# Antibody side chains at a helical surface of CynR

The target was the HTH-type transcriptional regulator CynR from Thomasclavelia ramosa, possibly a single domain of it: MNLNQINYFLAICKTMNFTKAAHNLYISQTAVTKQIQLLETELGTKLFNRNNKQIELTEAGRFFLIEAKK

The starting binder was an antibody Fv: VH: EVQLVESGAEVKKPGSSVKVSCKASGYMFSIFVIHWVRQAPGQGLEWMGGIISAYGATYYAQKFQGRVTITADESTSTAYMELSSLRSEDTAVYYCARGFPFGPKGADVWGQGTTVTVSS VL: QSALTQPASVSGSLGQSVTISCTGTSSDIGRYSYISWYQQHPGKAPNLMIYETNRASGVSNRFSGSKSGNTASLTISGLQAEDEADYYCSSKNRDNRLVFGGGTKLTVL

The predicted pose of the binder on its target:
């Protein structure tokens, strides 16, 4: 887990949109998705649910958001 | 690399207490579980309890309720398990193990084990 | 308290397959509990092998897990001498409480 993964996670949480977060970070959407997948692997769980083109935080995602802001 | 390093072996008398430490490194200590699991000689694994320090949440197996105290110090990334009113049946190896508060993954990193011998 | 039941021992020949069962209640095995499998060699700490149907990092594809009803199973194919060990199933509920099975000694013939 590194600062970039945490910052990518926080950027997604601002808009709840992977494409907008990647745009705001000036990197590819593929790079953001890869780093979130690595973070999710380390945490042993998904942080986001994707349901019919919407994304939302999982219970773990909400927990991690509180800890990541610290 | 995620590591858990436990304190050294203990020899104790019946009626006393033991406090085993578990120092974590290589990960964000506060958001994972530390489980305590013991194994008496020739016996199976027995869960004693666990802690998630970010939640302030502590869990105890019913068998040990009232005798075990599990704590954590986030500043040193160290968990502690204290077992009181020791009996000879408490002679065992005591493991700490990292767990996941969410999702299906089990305890993926274990300490080396701390041998506690209770004898008169 | 519900216990997870495992056979005390199983055996298999080099190169063959064995399956170790783990049976509990629906609260121990079912939808709201996650099942893991651990390998333990003598004098060593347990090692996570399987969680649900997933292999832990670095675990050979000879190890697989399955779950049906109130029974979880660990299958080890292509048995090798180093597979001789004790194997434990465990359940984890949503409150992060664990239950371990009694353990199974695998002997490789």
């Amino acid at each position: 887990m590194n600062l970039n993964q945490i910052n990518y996670f926080l950027a997604i949480c601002k808009t709840m949109n992977f494409t907008k977060a990647a745009h705001n970070l000036y990197i590819s959407q593929t790079a953001v998705t890869k780093q979130i997948q690595l973070l999710e692997t380390e945490l042993g769980t998904k942080l986001f649910n994707r349901n019919n083109k919407q994304i939302e935080l999982t219970e773990a995602g909400r927990f991690f958001l509180i800890e990541a802001k610290k | 690399e995620v590591q858990l390093v436990e304190s050294g072996a203990e020899v104790k008398k019946p009626g006393s207490s033991v406090k085993v430490s578990c120092k974590a490194s290589g990960y964000m200590f506060s958001i994972f579980v530390i489980h305590w699991v013991r194994q008496a000689p020739g016996q199976g694994l027995e869960w004693m309890g666990g802690i998630i320090s970010a939640y302030g949440a502590t869990y105890y197996a019913q068998k040990f309720q009232g005798r075990v105290t599990i704590t954590a110090d986030e500043s040193t990334s160290t968990a502690y398990m204290e077992l009181s009113s020791l009996r000879s049946e408490d002679t065992a190896v005591y493991y700490c193990a990292r767990g996941f508060p969410f999702g299906p993954k089990g305890a993926d990193v274990w300490g080396q084990g701390t041998t506690v011998t209770v004898s008169s | 308290q519900s216990a997870l039941t495992q056979p005390a021992s199983v055996s298999g020949s080099l190169g063959q397959s064995v399956t170790i069962s783990c049976t509990g209640t629906s609260s121990d095995i079912g939808r709201y509990s996650y099942i893991s499998w651990y390998q333990q060699h003598p004098g060593k700490a347990p090692n996570l092998m399987i969680y649900e149907t997933n292999r832990a990092s670095g675990v050979s594809n000879r190890f697989s897990g399955s779950k049906s009803g109130n029974t979880a199973s660990l299958t080890i194919s292509g048995l090798q001498a180093e597979d001789e060990a004790d194997y434990y199933c465990s359940s984890k509920n949503r409150d992060n409480r664990l239950v371990f099975g009694g353990g199974t000694k695998l002997t490789v013939l």

Binder residues are marked HC for the heavy chain and LC for the light chain, and numbering is sequential along each chain shown. All structures and binding outcomes were computed, and none was measured.

The site brought together target Leu43, at the end of a helix, the adjoining loop residues Gly44 and Thr45, and a helical stretch bearing Glu59, Ala60, Phe63, Phe64 and Glu67. Target Met1 lay alongside. Each round altered the running best, initially the starting design, and only changes that improved on it were carried forward.

## CDR-H3 and CDR-H1 around target Leu43 and Phe63

Round 1 combined HC F32M and F100E. Both phenylalanines had rested on target Leu43, and HC Phe100 also on Gly44. Predicted affinity fell, and the variant could not be placed reliably. Removing two rings and bringing a charge toward a leucine probably weakened a nonpolar patch, though neither change could be blamed alone.

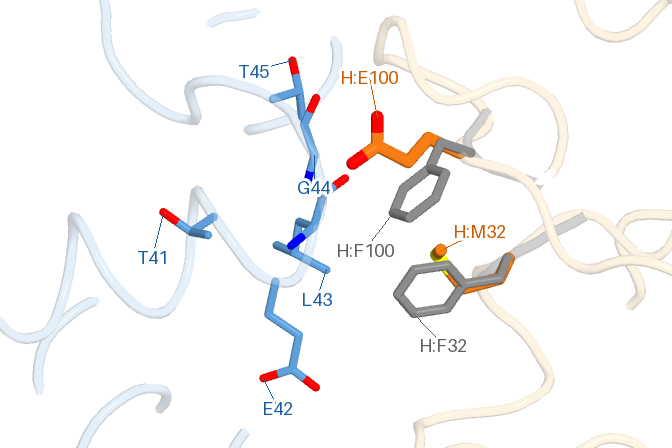
HC F32M and F100E are overlaid on the earlier pose near target Thr41 to Thr45, with old side chains gray, new ones orange and target residues blue. These views use one predicted model apiece and draw its polar contacts as dashes; the text counts only contacts that most of the models share.

In round 2, HC F102N replaced a ring that lay against target Thr45, Glu59, Ala60 and Phe63. The result was a predicted loss, with no dependable binding geometry. A small, polar amide was presumably unable to cover the same surface.

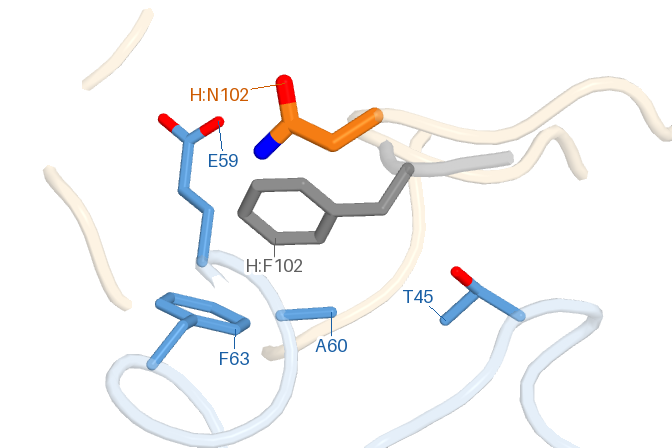
HC F102N is superimposed on the earlier pose beside target Thr45, Glu59, Ala60 and Phe63.

Round 3 paired HC I31V with F100D. The isoleucine had touched target Phe63, Phe64 and Glu67, and the phenylalanine Leu43 and Gly44. Predicted affinity was about unchanged, and the starting design remained the running best. The binder adopted a different pose, in which HC Val31 grazed target Lys69 and HC Asp100 formed a salt bridge with target Arg62. That ion pair may have offset the lost packing, so the tie did not show that aspartate suited the original site.

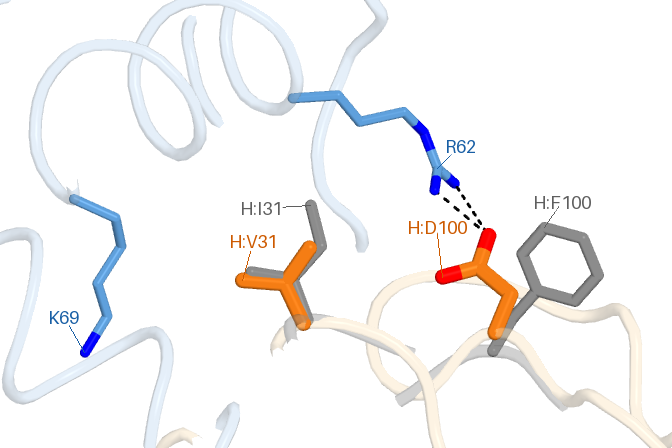
HC I31V and F100D appear with target Arg62 and Lys69, the old binder laid onto the new pose.

Round 4 made HC P104N, at a proline that only brushed target Gly44. The change was computed to be unfavorable and left the pose uncertain. So light a contact hardly explained the loss, but proline restricts the backbone and may have held CDR-H3 in shape.

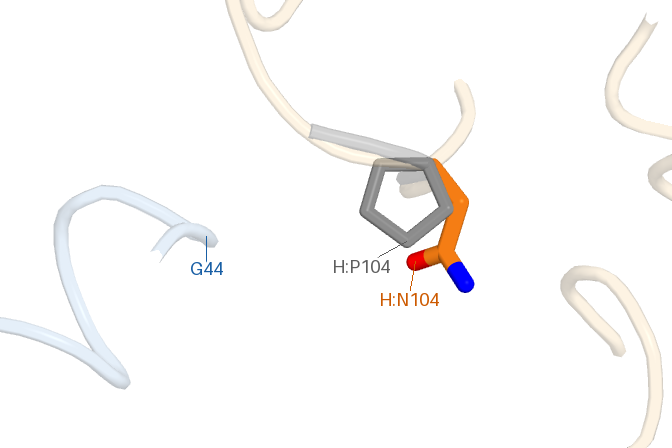
HC P104N is shown beside target Gly44.

Round 5 introduced HC F100V and F102L, replacing the ring on target Leu43 and Gly44 and the ring on Thr45, Glu59, Ala60 and Phe63. Predicted affinity dropped, and no convincing complex emerged. Both replacements were nonpolar, which suggested that size or ring shape mattered at one or both positions.

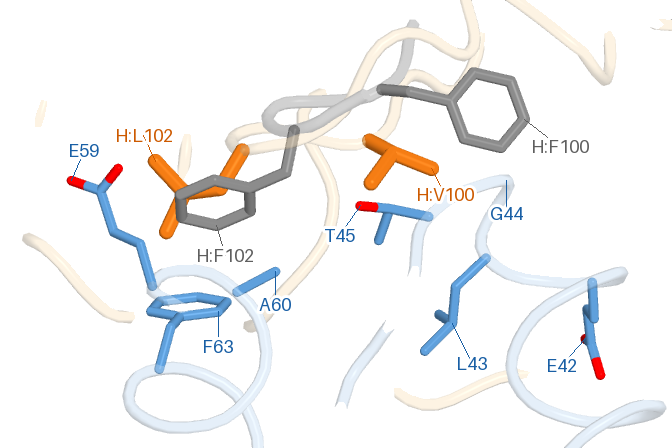
HC F100V and F102L face target Glu42 to Thr45, Glu59, Ala60 and Phe63.

Round 6 changed only the ring over target Leu43 and Gly44, with HC F100T. This was expected to reduce affinity. The new contacts could not be assigned, but a short, partly polar threonine probably covered the leucine poorly.

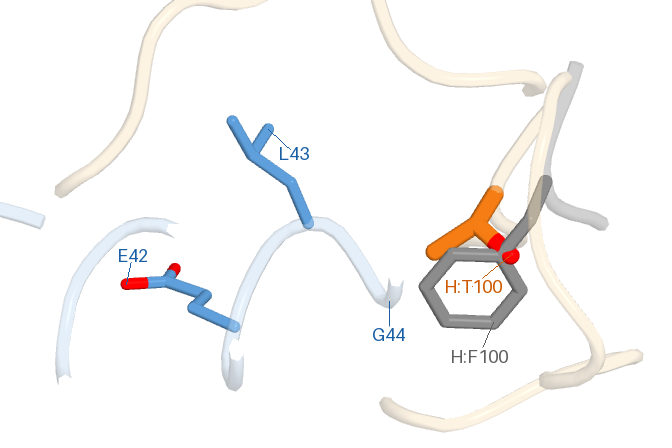
HC F100T is shown with target Glu42, Leu43 and Gly44.

In round 7, HC F102K put lysine in place of the ring contacting target Thr45, Glu59, Ala60 and Phe63. A predicted loss followed, without a trustworthy pose. Any attraction to target Glu59 apparently failed to repay the lost aromatic packing.

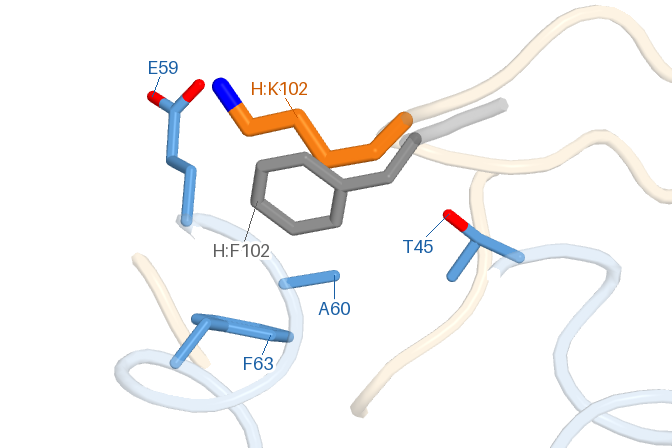
HC F102K is overlaid on the earlier pose near target Thr45, Glu59, Ala60 and Phe63.

## CDR-H2 and neighboring loops along the Phe63 helix

Round 8 joined HC Y55R to LC R94D. The tyrosine had leaned on target Phe63, while the LC arginine had no persistent target contact. Predicted affinity rose, and the pair entered the running best. HC Arg55 kept the Phe63 contact and added a salt bridge to target Glu59, whereas LC Asp94 made no steady contact. Arginine can pack with its long stem while presenting a positive tip, a plausible source of the gain, although this round did not separate the two changes.

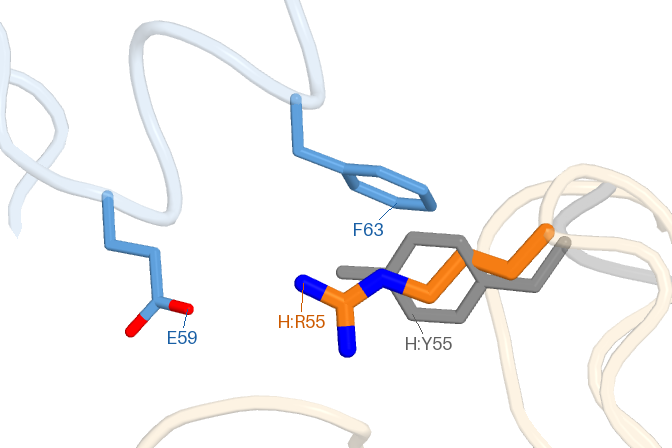
HC Y55R is shown with target Glu59 and Phe63.

Round 9 tested HC G103K, where glycine had skimmed target Gly44 and Thr45. Predicted affinity fell sharply, and the binder had no well-defined placement. Lysine may have crowded the target loop or disfavored a backbone turn accessible to glycine.

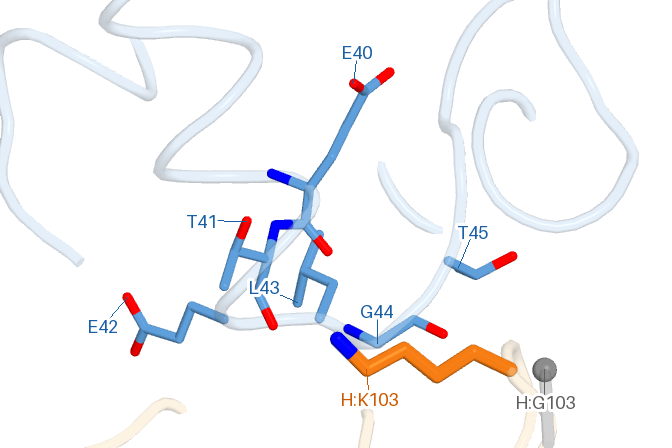
HC G103K is laid onto the earlier pose beside target Glu40 to Thr45.

In round 10, HC F102S substituted serine for the ring against target Thr45, Glu59, Ala60 and Phe63. The predicted loss was large. No reliable structure resulted, but so small a side chain probably left most of that surface uncovered.

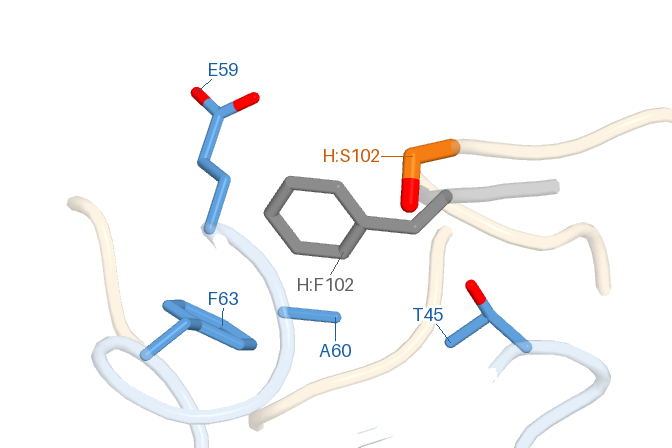
HC F102S is superimposed on the earlier pose with target Thr45, Glu59, Ala60 and Phe63.

Round 11 combined HC S30Y and A54Q. The serine had just reached target Glu67, and the alanine sat against Phe63 and Glu67. The pair was computed to be strongly unfavorable, with the pose unresolved. One or both larger side chains may have lacked room against the helix.

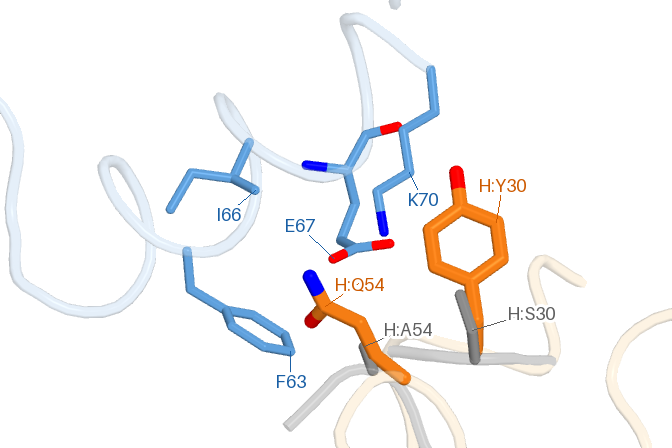
HC S30Y and A54Q are overlaid on the earlier pose near target Phe63, Ile66, Glu67 and Lys70.

Round 12 made HC I52L, at an isoleucine in marginal contact with target Phe63. A predicted gain made this variant the running best. HC Leu52 now packed against the ring, suggesting that moving the branch one carbon outward improved the fit without adding bulk.

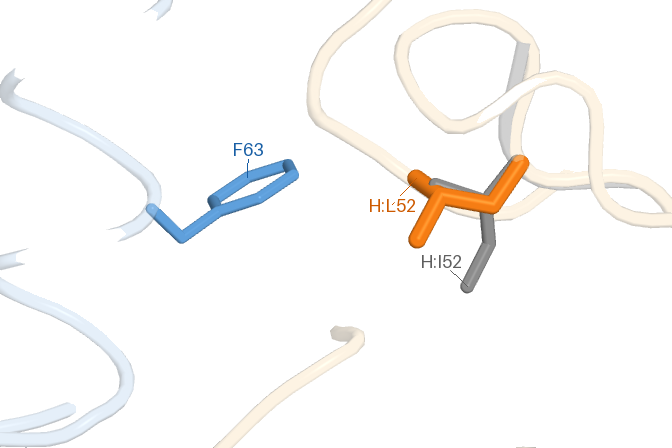
HC I52L is shown beside target Phe63.

Round 13 restored tyrosine with HC R55Y. In the running best, the arginine touched target Phe63 but no longer showed its salt bridge. Predicted affinity declined. Tyrosine also lay on Phe63, so the contacts did not explain the difference, though longer-range attraction to target Glu59 might have. Because LC Asp94 stayed in place, this comparison supported HC Arg55 in its own right.

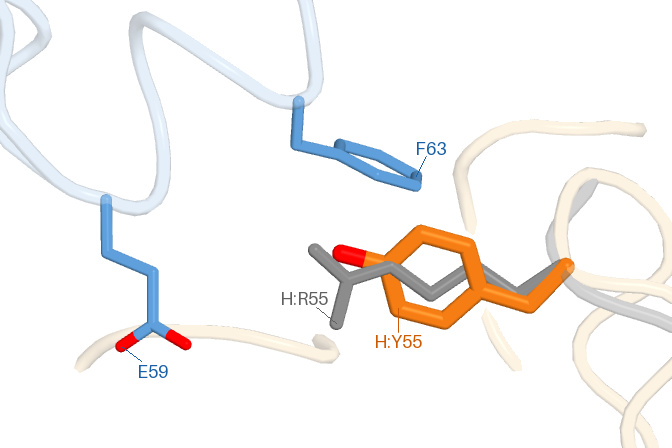
HC R55Y appears with target Glu59 and Phe63.

## The tip of CDR-H3

In round 14, HC F102M exchanged the ring on target Thr45, Glu59, Ala60 and Phe63 for a flexible nonpolar chain. It was expected to reduce affinity greatly. Methionine kept those contacts except Thr45. HC Leu52 lost its packing on target Phe63, and HC Phe100 shifted from target Gly44 to Thr45. HC Phe32 reached target Met1 and HC Arg98 formed a salt bridge with target Glu42, but these did not compensate. The rigid ring probably both filled its site and organized its neighbors.

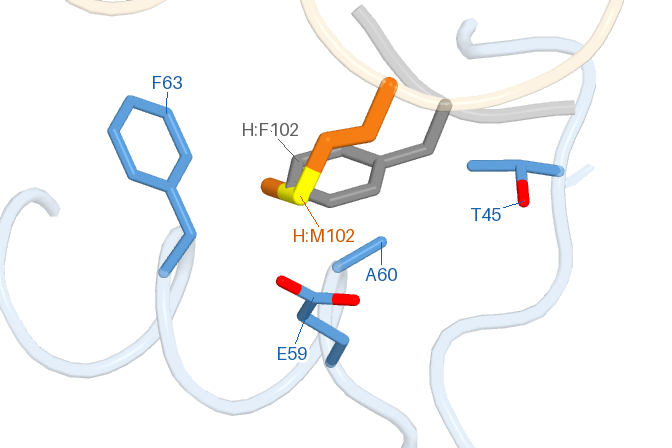
HC F102M is shown among target Thr45, Glu59, Ala60 and Phe63.

Round 15 brought together HC G103D and P104Y. Both original residues had lightly touched target Gly44, and the glycine also Thr45. Predicted affinity fell steeply, and no credible pose was obtained. As in rounds 4 and 9, altered loop shape or crowding was a likely cause.

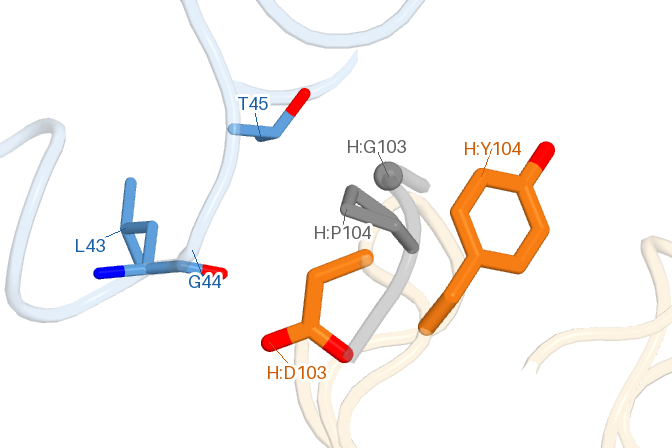
HC G103D and P104Y appear beside target Leu43, Gly44 and Thr45.

## CDR-H1 and the flank of CDR-H3

Round 16 added a hydroxyl to the ring resting on target Leu43, through HC F32Y. The change was computed to be favorable and joined the running best. HC Tyr32 stayed on Leu43, HC Tyr27 gained packing on target Met1, and HC Met28 reached target Ile6 and Phe64. Meanwhile HC Phe100 lost target Gly44 and HC Phe102 lost target Thr45. The hydroxyl showed no hydrogen bond to the target, so the benefit may have come from a resettling of CDR-H1.

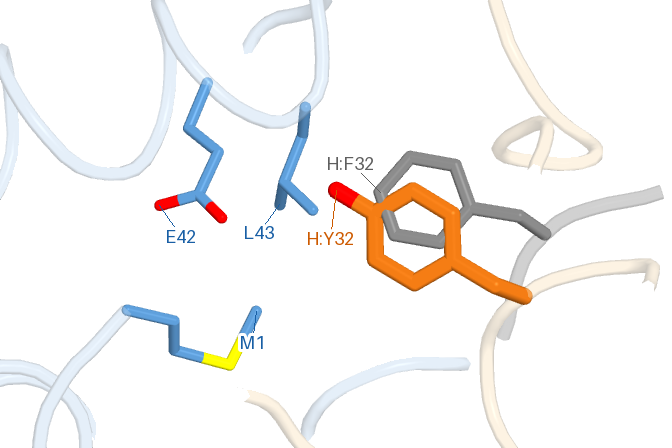
HC F32Y is shown with target Met1, Glu42 and Leu43.

Round 17 combined HC Y27E and I31F. The tyrosine had covered target Met1, and the isoleucine Phe63, Phe64 and Glu67. The outcome was a predicted loss. HC Glu27 scarcely reached Met1, while HC Phe31 kept Phe64 and Glu67 but traded Phe63 for Ala68. HC Tyr32 picked up target Met1, and HC Met28 lost target Phe64. Poorer packing by glutamate, displacement by the larger ring, or both could have been responsible.

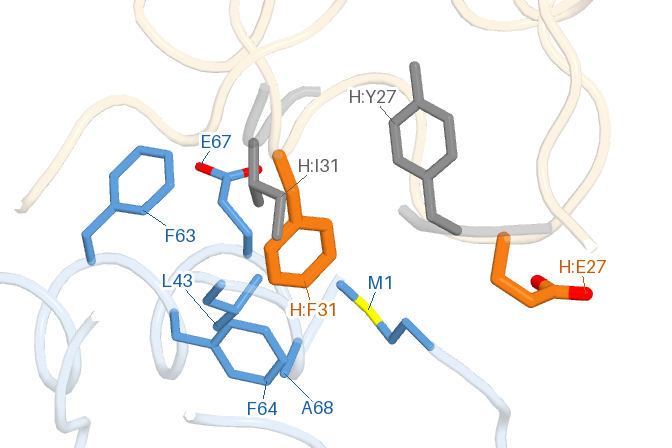
HC Y27E and I31F face target Met1, Leu43, Phe63, Phe64, Glu67 and Ala68.

Round 18 made HC K105R. The lysine had hydrogen-bonded to the backbone of target Thr41 and Glu42 and lain across Gly44. Predicted affinity fell markedly. Arginine retained the hydrogen bonds but lost the Gly44 packing. HC Tyr27 lost its packing on target Met1, HC Met28 exchanged target Ile6 and Phe64 for Glu67, and LC Asp94 came close to the like-charged target Glu59. The broader guanidinium group may have shifted the whole binder despite preserving the charge.

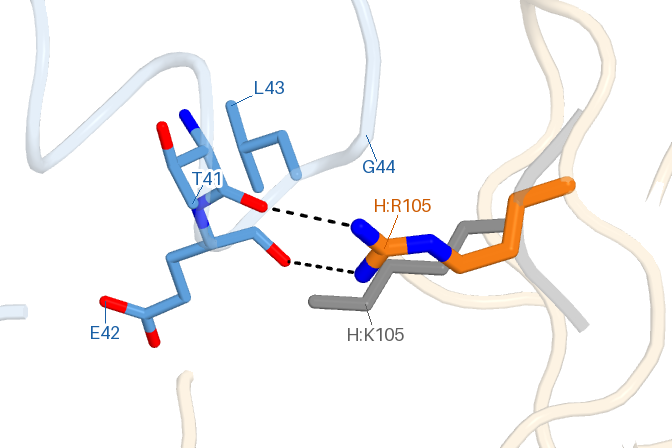
HC K105R is shown beside target Thr41 to Gly44.

## The interface as a whole

The best design overall came from round 16 and carried HC F32Y, I52L and Y55R with LC R94D. Its modelled interface was confident, and its predicted affinity was far above that of the start.

Its sequence was: VH: EVQLVESGAEVKKPGSSVKVSCKASGYMFSIYVIHWVRQAPGQGLEWMGGILSARGATYYAQKFQGRVTITADESTSTAYMELSSLRSEDTAVYYCARGFPFGPKGADVWGQGTTVTVSS VL: QSALTQPASVSGSLGQSVTISCTGTSSDIGRYSYISWYQQHPGKAPNLMIYETNRASGVSNRFSGSKSGNTASLTISGLQAEDEADYYCSSKNDDNRLVFGGGTKLTVL

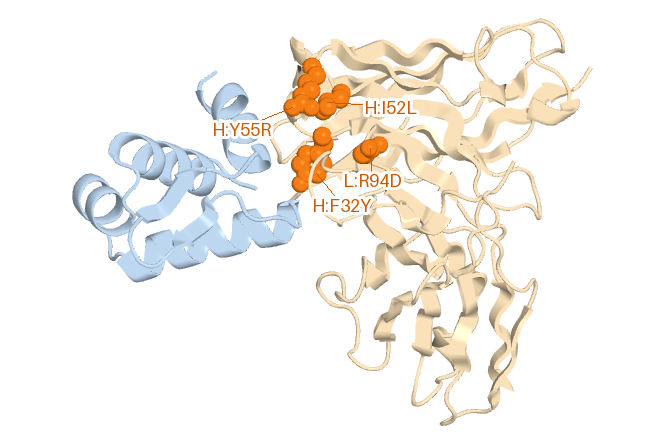
The final complex has the target in pale blue, the binder in pale orange and the side chains that differ from the start as orange spheres.

The predictions favored a nonpolar enclosure for target Phe63, formed by HC Ile31, Ala54, Arg55, Phe100, Pro101 and Phe102, with leucine preferred to isoleucine at HC 52. Phenylalanine outperformed every alternative tried at HC 102. Target Leu43 was best served by the rings of HC Tyr32 and Phe100, while HC Tyr27 and Met28 extended the packing to target Met1.

Around this core, the predictions favored arginine at HC 55 and lysine at HC 105, against the backbone of target Thr41 and Glu42. The final model also held a salt bridge from HC Arg98 to target Glu42 and a hydrogen bond from HC Ser30 to target Glu67, while the value of LC Asp94 remained unresolved. The predictions argued against removing the CDR-H3 rings, replacing HC Gly103 or Pro104, enlarging HC Ser30 and Ala54 together, or treating arginine as equivalent to lysine at HC 105.